The target was a DUF6265 domain-containing protein from Chitinophagaceae.

Target sequence: MAKTFLILAAFFFSCTANAQLAKADIKDLAFISGRWVLSHEWGEMEENWSAPQGNNMMCSYRCVKDGKAVFYEFMLIEQSDSVPVLKLRHFNPGSIGWEEKDKPLEYPLVSLKKSEAFFGNASLKMGFIRRSPTALSVTLEEQEKDGKWVKMSFDYQLGK

Starting minibinder sequence: MSKEERKEEEERYLKMGLRIMDYLKEEGSSAKDNPFLIWFAKLAFRRSGNEDLYEEYIKELEE

Modelled complex:
């Protein structure tokens, strides 16, 4: 009895401490779809997500400051077995990539609710939260050395 | 995540940080005028375990 409880408690902490992957259909991520725009102090940002199709979603991202491109992103959410995986590349102006040829950044799905999804691992999470029919928050959370989480949020509005 | 997978992830972030900083140097840009790219670079160097290298690049960029 007590021995079994200790084993289960330890296993539970292990599961929650390690990124546990979430199973989902790409269609369950449709709430992310749309052309999202944000006027931010760091630039004018646009994030354009396709509707789900063919077990994928794709996104183009652009940040413009003072009339000049700052950088671009291309993202895919693709089905890997039963787990959607977000794959990300960044580009300087001129389409000059940051990531190596075959090595995009990869963030598997770790949680999904009706209007929110988080992709990532034990120390870095990218979140998508549909706050209303016209609002999408995109978040990046990072765990620092001391175990504390820091968060950046980009609060988009639906464009045209 | 295996030890090899962790090393590969760290290498990806290191290259990301270096790519950002090399670009800013080539453009003759300041850190103050590029807060978004500097934020990304700092994240990348931290994720790679190379925060000291980030501090070196920031000093060079401001000179």
């Amino acid at each position: 009895m007590a021995k079994t409880f200790l084993i289960l408690a330890a296993f539970f902490f292990s599961c929650t401490a390690n990124a546990q992957l979430a199973k989902a259909d790409i269609k369950d991520l449709a709430f992310i779809s749309g052309r999202w725009v944000l006027s931010h102090e760091w630039g004018e940002m646009e994030e354009n997500w396709s509707a789900p199709q063919g077990n994928n979603m794709m996104c183009s991202y652009r940040c413009v400051k003072d009339g000049k491109a700052v950088f671009y992103e291309f993202m895919l959410i693709e089905q890997s077995d039963s787990v959607p995986v977000l794959k990300l590349r960044h580009f300087n102006p001129g389409s000059i990539g940051w990531e190596e040829k075959d090595k995009p950044l990869e963030y598997p799905l770790v949680s999904l609710k009706k209007s929110e999804a988080f992709f990532g691992n034990a120390s870095l999470k990218m979140g998508f939260i549909r706050r209303s029919p016209t609002a999408l928050s995109v978040t990046l959370e990072e765990q620092e050395k001391d175990g504390k989480w820091v968060k950046m949020s980009f609060d988009y509005q639906l464009g045209k | 995540m295996s030890k090899e997978e962790r090393k590969e992830e760290e290498e990806r972030y290191l290259k990301m940080g270096l790519r950002i900083m090399d670009y800013l140097k080539e453009e003759g840009s300041s850190a103050k005028d590029n807060p978004f790219l500097i934020w990304f670079a700092k994240l990348a160097f931290r994720r790679s375990g190379n925060e000291d290298l980030y501090e070196e690049y920031i000093k060079e960029l401001e000179e």

Every structure and binding outcome described here was predicted by computation, and none was measured.

The first mutant changed binder Leu43 to Arg, and predicted binding was essentially unchanged. From helix 2, the leucine had rested against target Glu142. Arginine added a salt bridge to it and reached target Leu140, but binder Arg47 stopped leaning on Glu142, so the two arginines may have competed for one partner. The starting design remained the parent sequence.

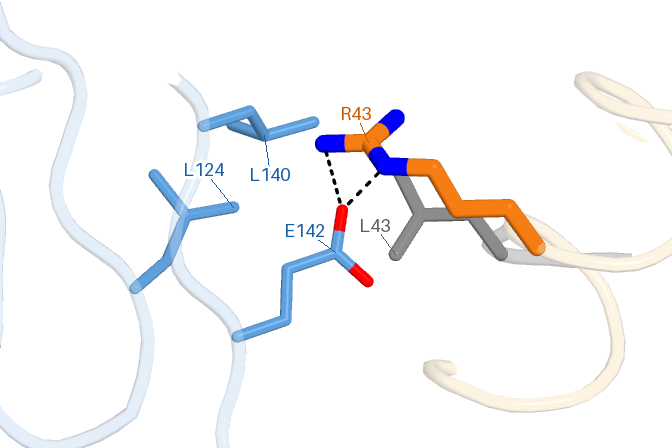
Leu43 to Arg, with the old side chain in gray, the new one in orange, and target Leu124, Leu140 and Glu142 in blue. These views use one predicted model apiece and draw its polar contacts as dashes; a bond that most other predictions lack is treated as absent in the text.

Combining Glu9 to Leu, Lys15 to Gln and Trp39 to Val reduced predicted binding, and the mutant could not be placed reliably on the target. In the parent's helix 1, Glu9 had only grazed target Asn121, while Lys15 formed a salt bridge with target Glu100. On helix 2, Trp39 had covered target Trp42, Leu140 and Met152. Losing the charge or the large ring could have hurt, but their effects could not be separated.

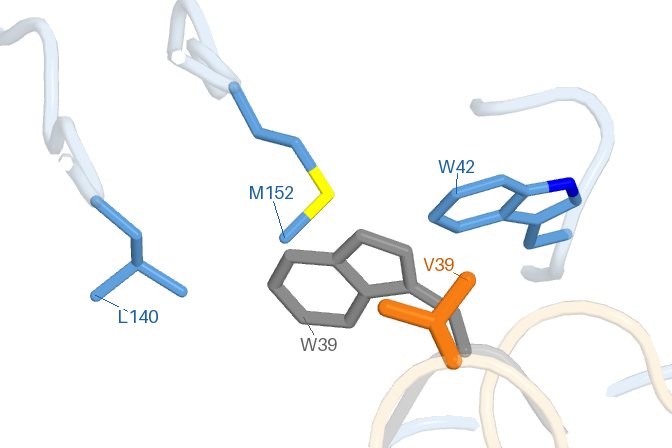
Trp39 to Val, with target Trp42, Leu140 and Met152.

With Lys15 to Arg alone, the design ranked about level with the parent sequence. Both side chains lay against target Glu100 and formed a salt bridge with it, so one positive charge apparently served as well as the other here. The edit was not kept.

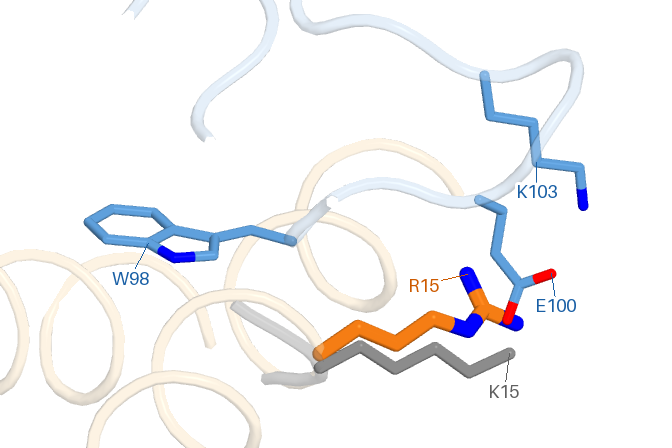
Lys15 to Arg, with target Trp98, Glu100 and Lys103.

Changing Phe36 to Gln in helix 2 improved predicted binding. The phenylalanine had sat among target Trp42, Met45, Cys63, Phe71 and Phe154. Glutamine touched target Trp42, Val70 and Phe71 and hydrogen-bonded to the Trp42 backbone, while binder Phe40 gained contact with target Trp42 and His90. A few neighboring contacts were lost, but removing the bulky ring may have let the helix settle better. This mutant became the parent sequence.

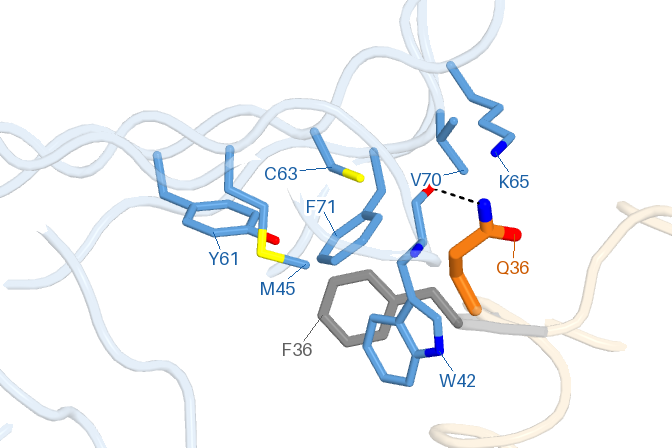
Phe36 to Gln, with target Trp42, Met45, Tyr61, Cys63, Lys65, Val70 and Phe71.

A mutant carrying Glu9 to Tyr, Leu37 to Glu and Phe40 to Leu ranked worse. Position 9 moved its hydrogen bond from target Asn121 to Ser123. On helix 2, Glu37 still met target Phe71 and Trp98, putting a charge against aromatic rings, and Leu40 kept those same partners but lost target Trp42 and His90. Either change could have weakened this hydrophobic patch, though neither was tested alone.

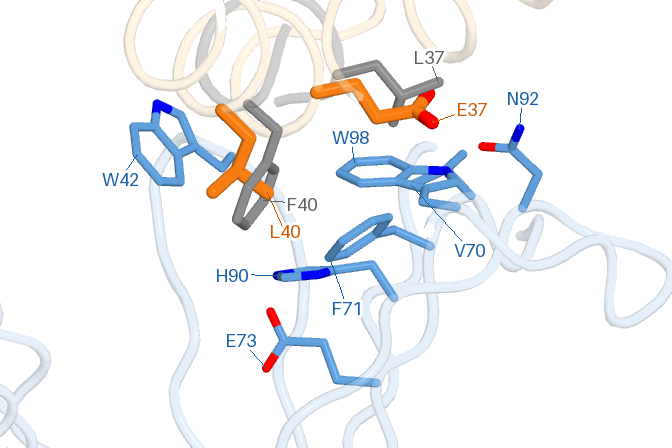
Phe40 to Leu and Leu37 to Glu, with target Trp42, Val70, Phe71, Glu73, His90, Asn92 and Trp98.

Arg47 to Glu, a charge reversal in helix 2, reduced predicted binding. Glutamate kept a hydrogen bond to target Ser123 but gave up the contact with target Leu124 and the salt bridge to Glu142, and the binder shifted. An acid was probably a poor neighbor for that target glutamate.

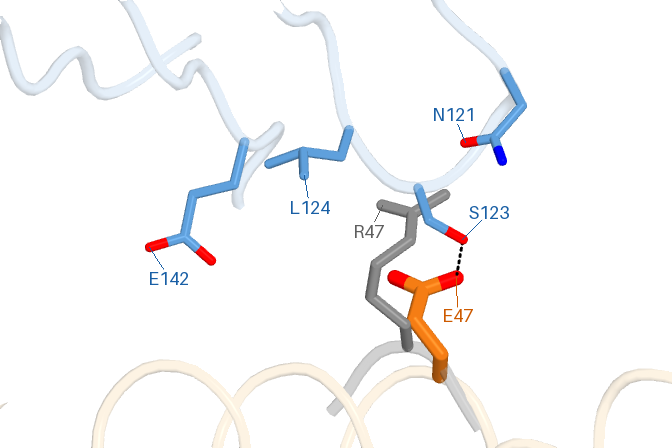
Arg47 to Glu, with target Asn121, Ser123, Leu124 and Glu142.

Next door, Arg46 to Gln ranked worse than the parent sequence. The arginine had lain along target Glu142 and formed a salt bridge, whereas glutamine scarcely reached it. Hydrogen bonds from binder Glu9 and Tyr13 also disappeared, but the simplest reading was that the positive charge mattered.

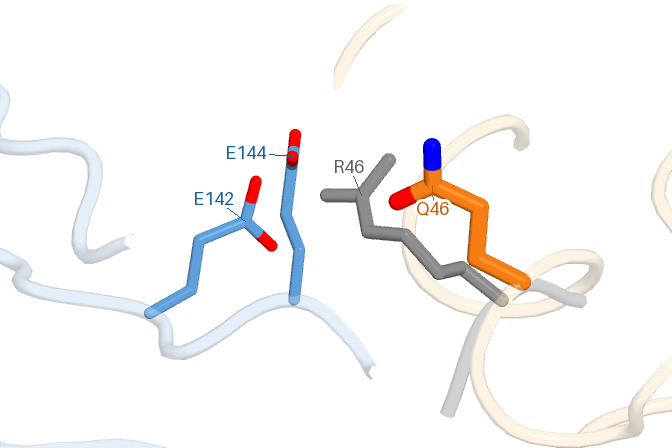
Arg46 to Gln, with target Glu142 and Glu144.

When Arg19 to Ser, Leu43 to Gln and Arg47 to Gln were made together, predicted binding was greatly reduced, and no dependable binding arrangement emerged. Arg19, on helix 1, had rested on target Trp98, while Leu43 and Arg47 had both engaged target Glu142. Disturbing two separate patches at once may have been too much, although no single edit could be blamed.

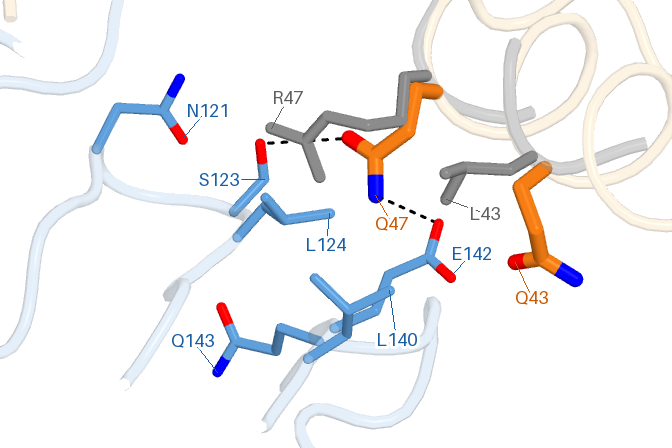
Arg47 to Gln and Leu43 to Gln, with target Asn121, Ser123, Leu124, Leu140, Glu142 and Gln143.

Trp39 to Tyr left predicted binding about the same. Tyrosine reached target Trp42, Leu140 and Met152 just as tryptophan had, suggesting that a smaller aromatic ring was enough for this surface. The parent sequence kept its tryptophan.

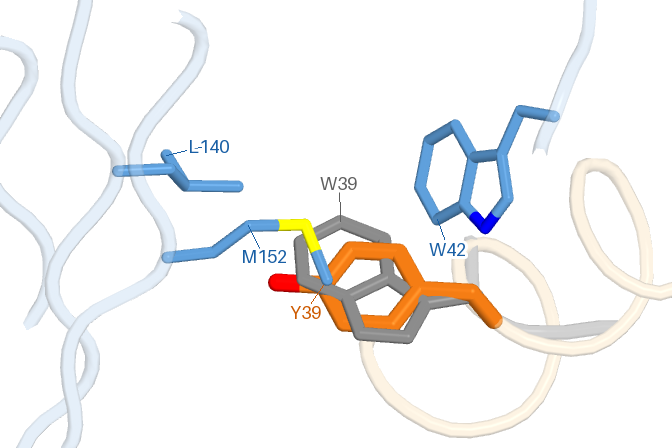
Trp39 to Tyr, with target Trp42, Leu140 and Met152.

In helix 3, Tyr54 to Phe made no appreciable difference to the ranking and was set aside. Neither ring had a lasting contact with the target, so the hydroxyl presumably offered the interface little.

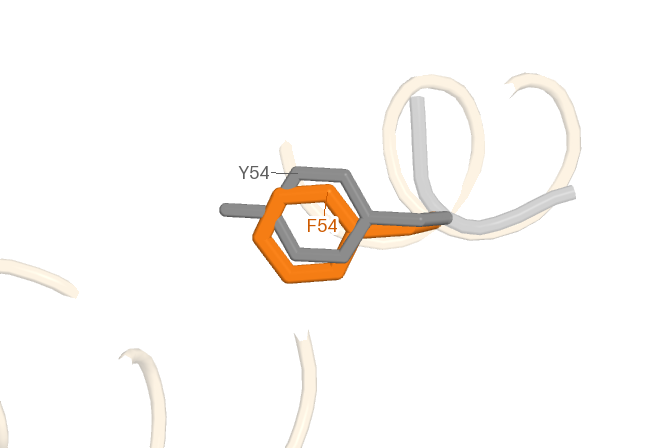
Tyr54 to Phe, with no target residue near enough to draw.

The mutant with Met16 to Leu, Ile20 to Trp and Glu51 to Gln ranked far worse. Both helix 1 positions stayed on target Trp98, with Leu16 also reaching target Glu99 and Trp20 reaching His90. On helix 3, position 51 lost its salt bridge to target Lys145. The binder moved, and its Glu9, Tyr13 and Lys15 each lost an interaction. The large tryptophan may have displaced helix 1, but the other edits could also have contributed.

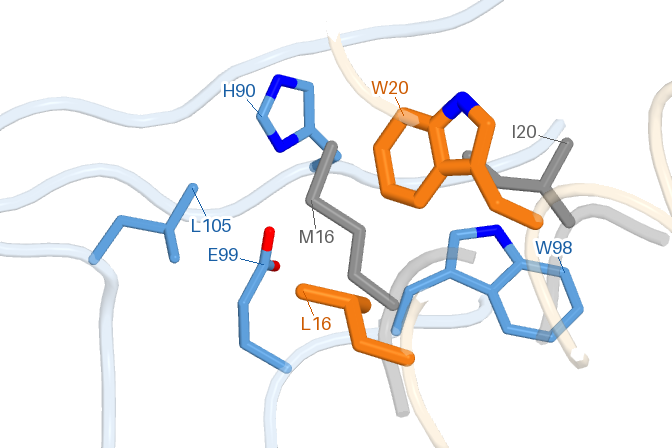
Met16 to Leu and Ile20 to Trp, with target His90, Trp98, Glu99 and Leu105.

Lys15 to Arg then came up again, now alongside Gln36, and predicted binding improved. In this parent the lysine touched target Glu100 without a salt bridge, and arginine restored one. That could explain why the edit had been neutral earlier, when the bridge already existed. The binder also repositioned, its Tyr23 gaining a hydrogen bond to the target Val70 backbone while its Glu9 and Tyr13 lost theirs to other partners. The mutant became the new parent sequence.

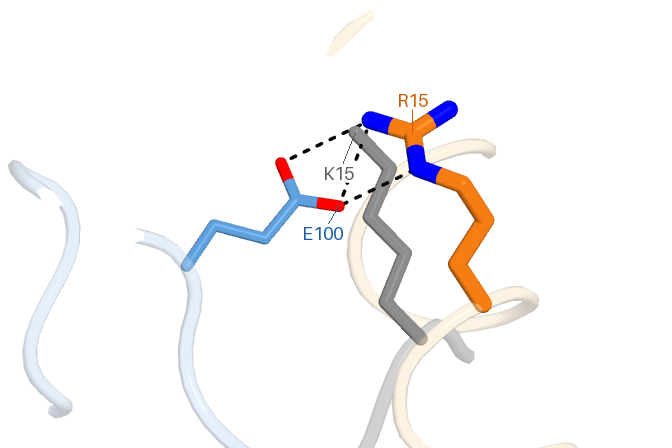
Lys15 to Arg, with target Glu100.

Together, Glu27 to Gln, Gln36 to Pro and Trp39 to Tyr gave a mutant that ranked better. Position 27, on helix 1, had no persistent target contact in either form. Pro36 lay against target Trp42 and Phe71, where glutamine in this parent had touched Trp42 and Phe154. Trp39 had been contacting target Leu124, Leu140, Glu141, Glu142 and Met152, whereas Tyr39 sat on Trp42 and Met152. Binder Phe40 also regained target Trp42 and Phe71. Helix 2 may therefore have fitted the aromatic patch better, though the credit belonged to the combination. All three edits entered the parent sequence.

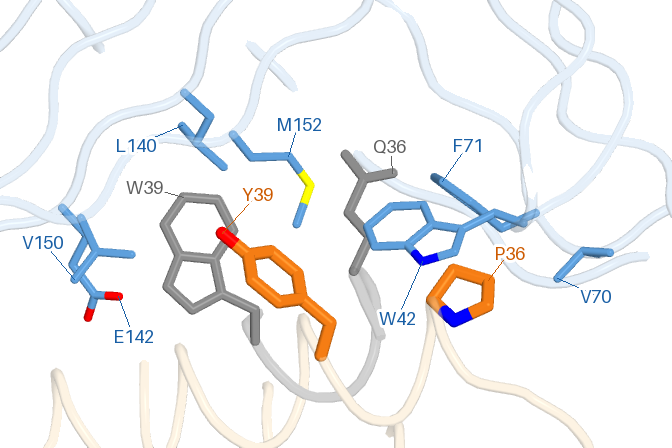
Trp39 to Tyr and Gln36 to Pro, with target Trp42, Val70, Phe71, Leu140, Glu142, Val150 and Met152.

Repeating Leu43 to Arg in this background left predicted binding effectively unchanged. Arginine touched target Glu142 as leucine had, this time without a salt bridge, and binder Arg47 lost its hydrogen bond to target Ser123. The extra charge seemed to add nothing, and leucine stayed.

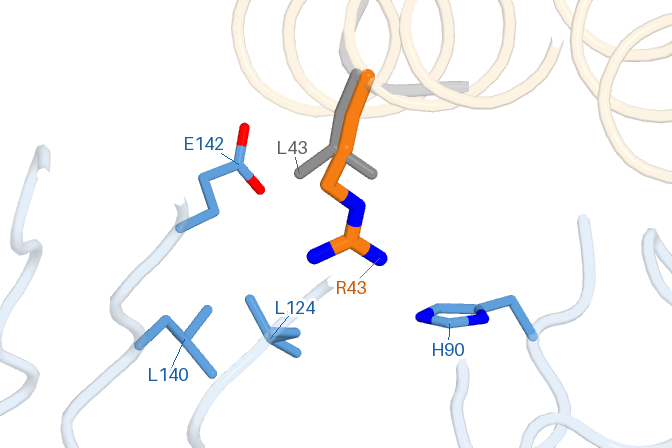
Leu43 to Arg, with target His90, Leu124, Leu140 and Glu142.

Lys3 to Glu, early in helix 1, ranked much the same as the parent sequence and was not adopted. Neither residue engaged the target consistently, which probably explained why the charge reversal was tolerated.

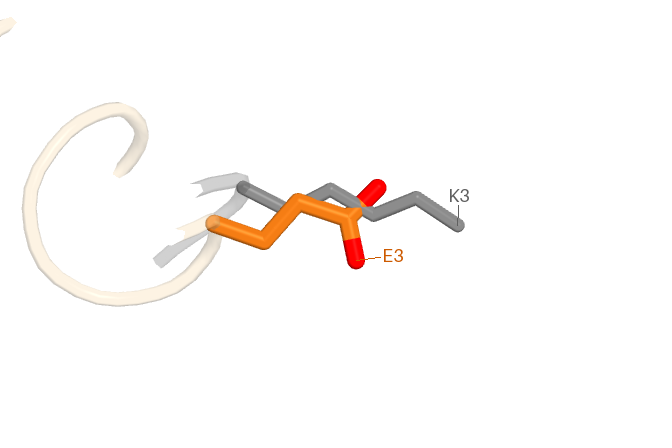
Lys3 to Glu, with no target residue close enough to show.

After the edit Arg19 to Thr, predicted binding was sharply reduced. The arginine had lain against target Trp98, hydrogen-bonded to its backbone and formed a salt bridge with target Glu100. Threonine still touched Trp98 and made a backbone hydrogen bond to target Asn92, but both original polar links were gone. Binder Arg15 also traded its Glu100 salt bridge for hydrogen bonds to the nearby target backbone. The long, charged side chain at 19 thus appeared to anchor helix 1 on this loop, and it was retained.

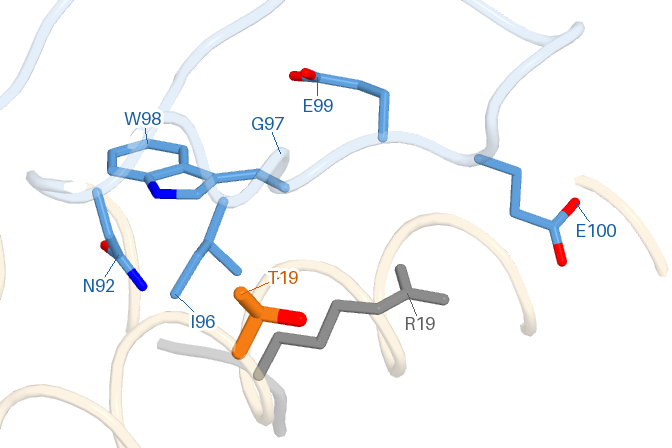
Arg19 to Thr, with target Asn92, Ile96, Gly97, Trp98, Glu99 and Glu100.

The best design overall differed from the start by Lys15 to Arg, Glu27 to Gln, Phe36 to Pro (by way of Gln) and Trp39 to Tyr. It ranked far better than the starting design, and its interface was predicted with confidence.

Final sequence: MSKEERKEEEERYLRMGLRIMDYLKEQGSSAKDNPPLIYFAKLAFRRSGNEDLYEEYIKELEE

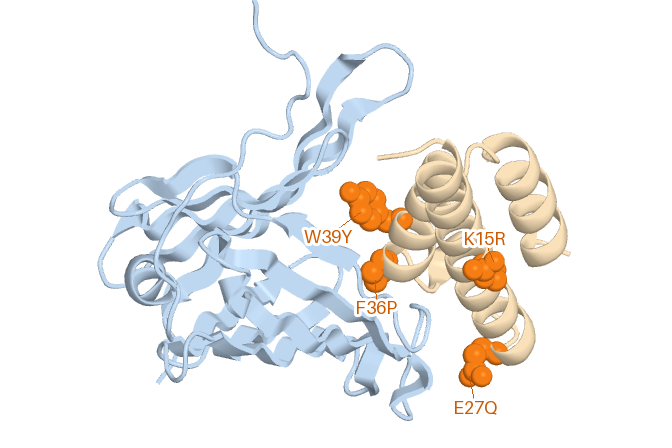
The whole final complex, with the target in pale blue, the binder in pale orange and the side chains that differ from the start as orange spheres.

Against this target, the predictions favored a hydrophobic center flanked by positive charges. In the center, binder Met16 and Ile20 covered target Trp98, while Leu37 and Phe40 spanned target Phe71 and Trp98. Position 39 accepted either tryptophan or tyrosine against target Trp42 and Met152, and position 36 did better with glutamine, or with proline in combination, than with phenylalanine. On one flank, arginines at binder positions 15 and 19 paired with target Glu100. On the other, arginines at 46 and 47 paired with target Glu142, and a further arginine at 43 brought no gain.

The clearest things to avoid, by these predictions, were replacing Arg19 or Arg46 with a shorter neutral residue and reversing the charge of Arg47. Smaller aliphatic residues at 39 or 40, an acid at 37 and a bulky ring at 20 were also suspect, though each appeared only alongside other edits. Single edits away from the interface, at 3 and 54, left predicted binding about where it was.